Biochemist: The target is a DUF2190 family protein, possibly just one domain of it. Its sequence is: MNNTHIVNPCGKAEFAAANAAYTNVAASAGTWNKGPDAVLVWATTNAYIEVGDSPTATSASTPIPANTIVLFKVPPGVTDTWSVSAIQIAANGTVYAKPINQG

The starting binder is an antibody Fv, numbered sequentially along each chain: VH: QVQLQESGPGLVKPSETLSLTCTVSGYSISKKNWWGWIRQPPGKGLEWIGSINHKGKTLYNPSLKTRVTISVDTSKNQFSLKLSSVTAADTAVYYCARALEPDPDTMRDHPHDFGIWGQGTMVTVSS VL: QSALTQPPSASGSPGQSVTISCTGTSSDLSEDSTVSWYQQHPGKAPKLMIYEDSERPSGVPDRFSGSKSGNTASLTVSGLQAEDEADYYCSSPLNPDTLVFGGGTKLTVL

Where does it sit?

Structural biologist: On a patch of strands and loops. The target's strands supply Asn19 to Ala21, Ala27, Ser28, Tyr48, Glu50, Ile87 and Gln88, and its loops supply Thr23 to Ala26, much of Asp53 to Ser61, and Ala90 to Asn92. All structures and binding outcomes here are computed, and none has been measured.

Biochemist: What happens with heavy-chain K57F plus light-chain D32Q?

Structural biologist: The variant scores below the starting design. Heavy-chain Lys57, in CDR-H2, has a salt bridge to target Glu50 that phenylalanine cannot make. Light-chain Asp32, in CDR-L1, fits against target Gln88, Ala91 and Asn92. The variant has no reliable predicted placement, and neither mutation can be singled out.

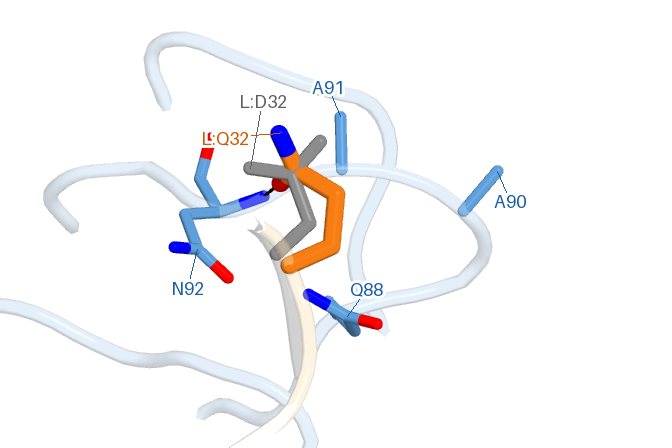
Light-chain D32Q near target Gln88, Ala91 and Asn92, with the old side chain gray, the new one orange and target residues blue. In every panel, a dashed line is a polar contact in that particular model; the text follows the consensus of the predictions, so the two can differ.

Biochemist: And heavy-chain W34F, in CDR-H1?

Structural biologist: It also falls below the start. The tryptophan rests on target Thr56 and Thr58. A smaller ring may cover them less well, but the modelled complex is too uncertain to tell.

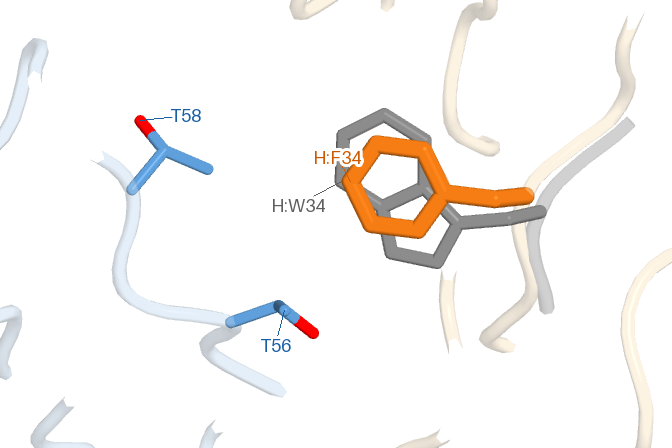
Heavy-chain W34F beside target Thr56 and Thr58.

Biochemist: What about heavy-chain M107L, in CDR-H3?

Structural biologist: That scores above the start and becomes the current lead. Leucine keeps the main-chain hydrogen bond with target Ser28 but loses methionine's packing on Ser28 and Ala29. The contacts don't explain the gain, though a less flexible side chain may cost less to hold in place.

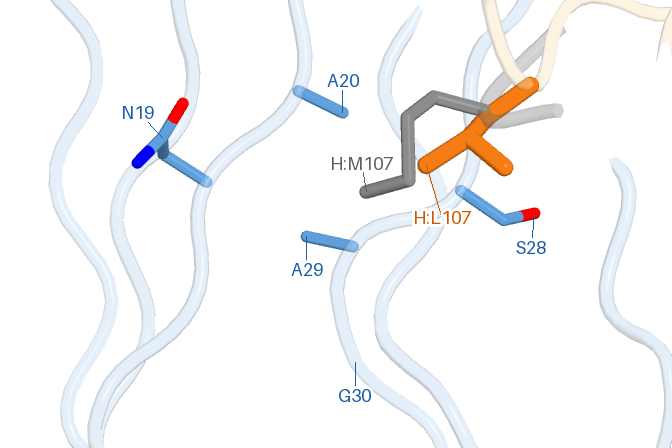
Heavy-chain M107L near target Ala20, Ser28 and Ala29.

Biochemist: What does light-chain D32N add?

Structural biologist: It scores above the current lead, so it is carried forward with Leu107. Asparagine retains the packing on target Ala91 and Asn92 and the hydrogen bonds to Gln88 and the Asn92 backbone, while the bond to the Asn92 side chain goes. Perhaps a neutral group of the same size is easier to bury here than a carboxylate.

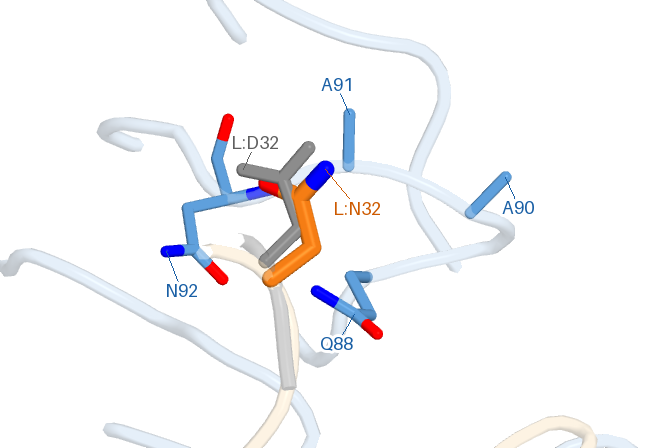
Light-chain D32N among target Gln88, Ala90, Ala91 and Asn92.

Biochemist: And its neighbor, light-chain E31S?

Structural biologist: This variant lands far below the current lead. Both residues hydrogen-bond to target Asn92 through their backbone, so the contacts leave the drop unexplained.

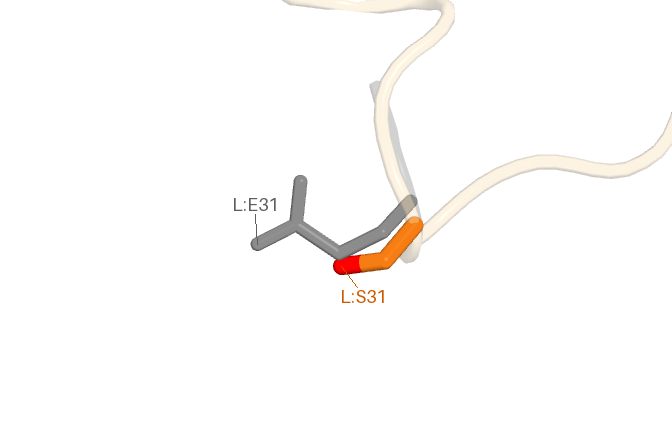
Light-chain E31S, with no target residue close enough to be drawn.

Biochemist: How do heavy-chain K32S and L107D fare together?

Structural biologist: They score below the current lead. In CDR-H1, Lys32 lies against target Ser54, which serine scarcely reaches. Asp107 keeps the backbone bond with target Ser28 but puts a charge where a hydrophobic group was. Heavy-chain Lys57 also loses a hydrogen bond to target Thr58. Either mutation could be responsible.

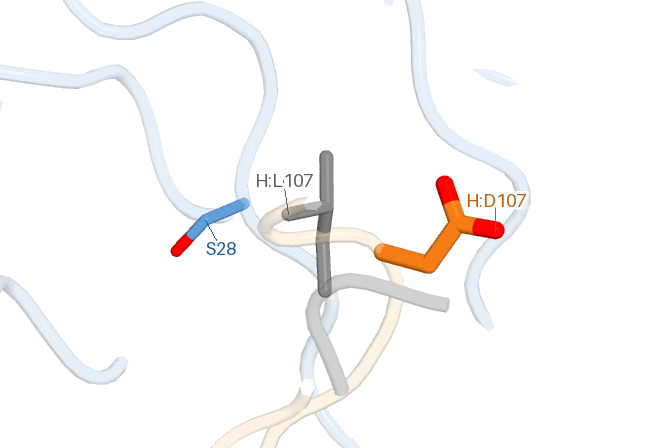
Heavy-chain L107D beside target Ser28.

Biochemist: What about light-chain N95K, in CDR-L3?

Structural biologist: It scores far below the current lead. Asparagine only grazes target Ser59, and lysine only grazes Asn24. Elsewhere, light-chain Ser33 and Pro93 gain contacts with target Asn24 and Val25, but heavy-chain Lys57, Leu107 and Arg108 lose theirs with Thr58, Ser28 and Val25, respectively. That suggests the Fv shifts at the heavy chain's expense.

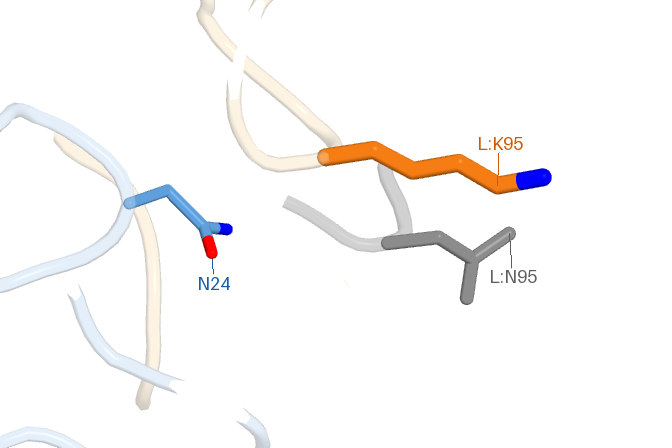
Light-chain N95K near target Asn24.

Biochemist: And heavy-chain D109N with P111R, both in CDR-H3?

Structural biologist: The pair scores far above the current lead and replaces it. Asn109 keeps the main-chain bond with target Ala26 but gives up aspartate's bond to Thr56, and heavy-chain Lys57 loses its bond to Thr58. Pro111 has no lasting target contact, whereas Arg111 packs on Thr56 and hydrogen-bonds to the Ala57 backbone. Arginine's long stem and donor-rich tip plausibly suit that loop, but the credit belongs to both mutations together.

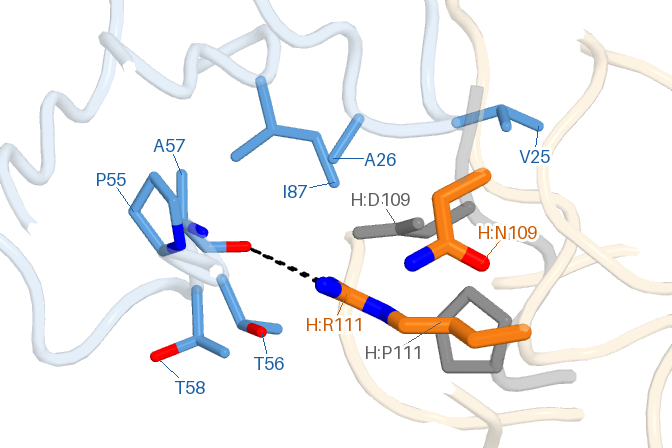
Heavy-chain D109N and P111R near target Ala26, Thr56 and Ala57.

Biochemist: What does light-chain P93A do?

Structural biologist: It scores below the new lead. Alanine preserves this CDR-L3 position's backbone bond to target Asn24 but loses the ring's packing there, and light-chain Thr34 slips off target Val25. Proline probably provides both contact surface and loop stiffness.

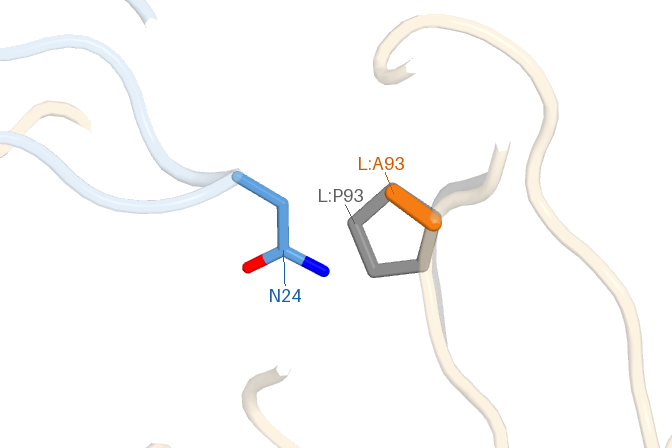
Light-chain P93A beside target Asn24.

Biochemist: How about heavy-chain L107I?

Structural biologist: The isomer comes in below the current lead, where Leu107 now packs on target Ala20. Isoleucine keeps the Ser28 backbone bond but loses that packing, and heavy-chain Arg108 loses contact with target Ala27. Branching nearer the backbone may fit less well.

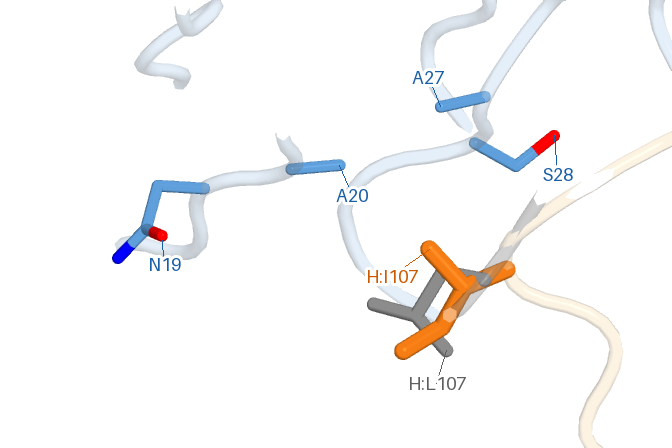
Heavy-chain L107I near target Ala20, Ala27 and Ser28.

Biochemist: And heavy-chain L107P?

Structural biologist: That too scores below the current lead. Proline packs on target Ser28 and retains the backbone bond, yet the Ala20 contact goes, as does heavy-chain Arg108's with Ala27. The shared losses suggest that leucine's shape helps seat this stretch of loop.

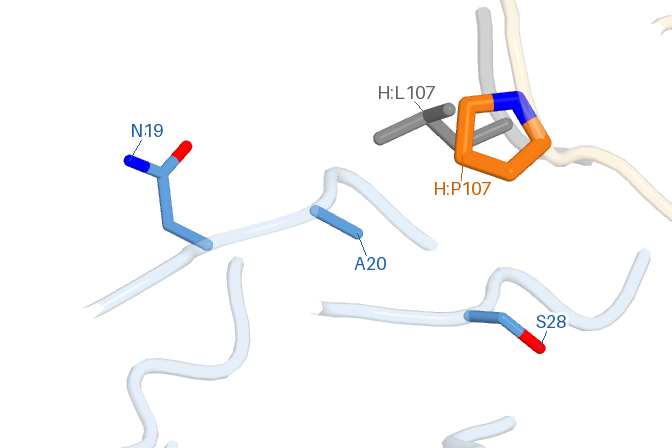
Heavy-chain L107P near target Asn19, Ala20 and Ser28.

Biochemist: What about light-chain T34N with P96L?

Structural biologist: Together they score below the current lead. In CDR-L1, Asn34 keeps threonine's contacts with target Asn24 and Val25 and swaps packing on Thr23 for a hydrogen bond. In CDR-L3, Leu96 adds target Tyr48, Ser59 and Gln88 to proline's Asn24 and Ile87. Heavy-chain Lys55 trades its backbone bond to target Asp53 for a salt bridge, and Lys57 gains packing on Thr56. However, heavy-chain Leu59 leaves target Thr58, and light-chain Ser92 loses its bond to Asn24. The added contacts may come at the cost of overall fit.

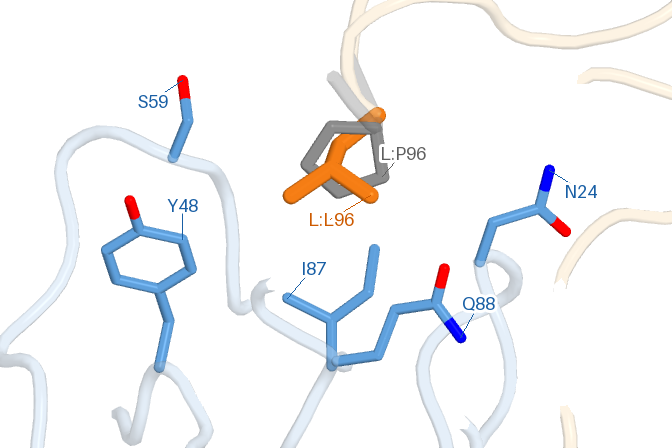
Light-chain P96L among target Asn24, Tyr48, Ser59, Ile87 and Gln88.

Biochemist: And light-chain S92R with P93L?

Structural biologist: That variant scores far below the current lead. Ser92 and Pro93 both hydrogen-bond to target Asn24, and the proline also packs on it. Larger side chains might crowd this spot, but no trustworthy placement emerges to show it.

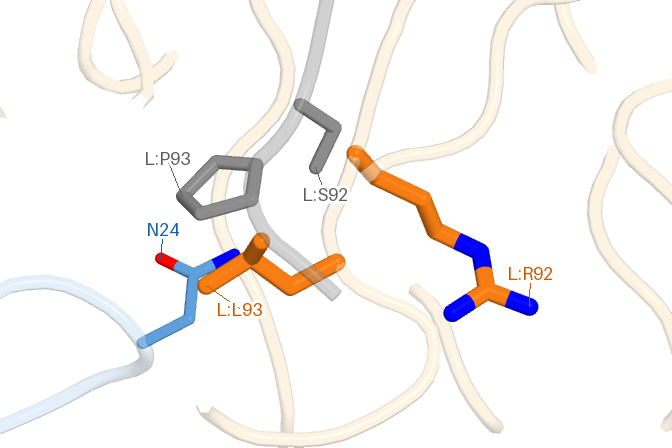
Light-chain S92R and P93L beside target Asn24.

Biochemist: How does heavy-chain K32H compare?

Structural biologist: It scores about level with the current lead, which keeps its lysine. Lys32 now both hydrogen-bonds to target Ser54 and packs on it, while histidine makes only the bond. That packing therefore seems to matter little.

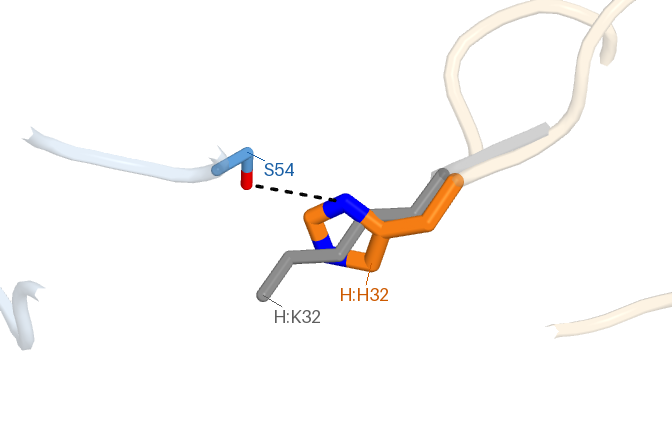
Heavy-chain K32H beside target Ser54.

Biochemist: And heavy-chain L107Y with light-chain D97S?

Structural biologist: The combination falls far below the current lead. Tyrosine is bulky for leucine's place by target Ala20. Asp97, in CDR-L3, packs on target Thr58 and Ser59 and hydrogen-bonds to the latter's backbone and side chain, which serine may struggle to match. With no dependable model of the complex, both explanations remain guesses.

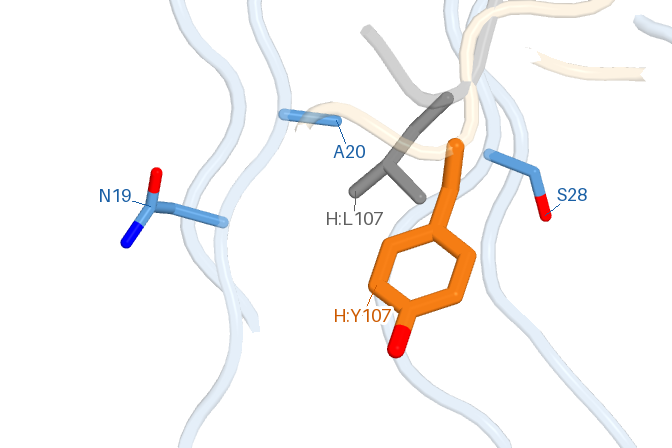
Heavy-chain L107Y near target Asn19, Ala20 and Ser28.

Biochemist: Which design is best overall?

Structural biologist: The one with heavy-chain M107L, D109N and P111R and light-chain D32N. It scores far above the start, and its interface is predicted with confidence. Its sequence is: VH: QVQLQESGPGLVKPSETLSLTCTVSGYSISKKNWWGWIRQPPGKGLEWIGSINHKGKTLYNPSLKTRVTISVDTSKNQFSLKLSSVTAADTAVYYCARALEPDPDTLRNHRHDFGIWGQGTMVTVSS VL: QSALTQPPSASGSPGQSVTISCTGTSSDLSENSTVSWYQQHPGKAPKLMIYEDSERPSGVPDRFSGSKSGNTASLTVSGLQAEDEADYYCSSPLNPDTLVFGGGTKLTVL

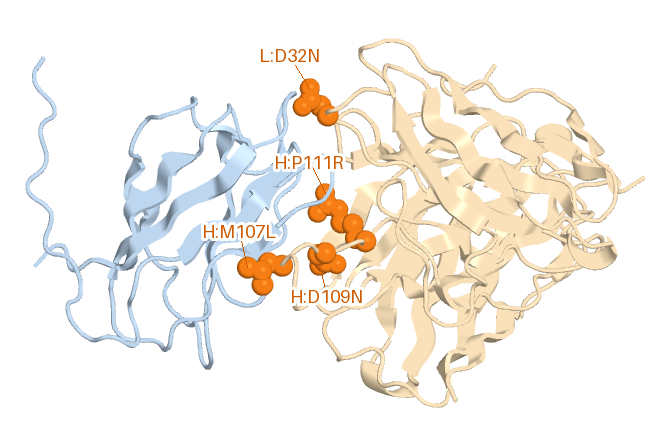
The final complex, with the target pale blue, the binder pale orange and side chains that differ from the start as orange spheres.

Biochemist: So what does this target want from a binder?

Structural biologist: The predictions favor a CDR-H3 that pairs its backbone with target Ala26 and Ser28, with heavy-chain Leu107 against Ala20 and Arg108 across Ala21, Val25 and Ala27. Heavy-chain Asn109 and Arg111 are favored as a pair, the arginine joining Trp34's large ring on target Thr56. The best design also keeps heavy-chain Lys57 opposite target Glu50, and either lysine or histidine at heavy-chain 32 can bond to Ser54.

On the light chain, they favor compact residues around target Asn24: Thr34, Ser92, Pro93 and Pro96, though only Pro93 is varied alone. Neutral Asn32 suits target Ala91 and Asn92, and Asp97 supplies hydrogen bonds to Ser59.

They disfavor isoleucine or proline at heavy-chain 107, smaller rings or side chains at heavy-chain 34 and light-chain 93, and the bulkier CDR-L3 variants tried. Light-chain Glu31 and Asn95 are best left alone, since replacing either is predicted to be very costly despite their sparse contacts.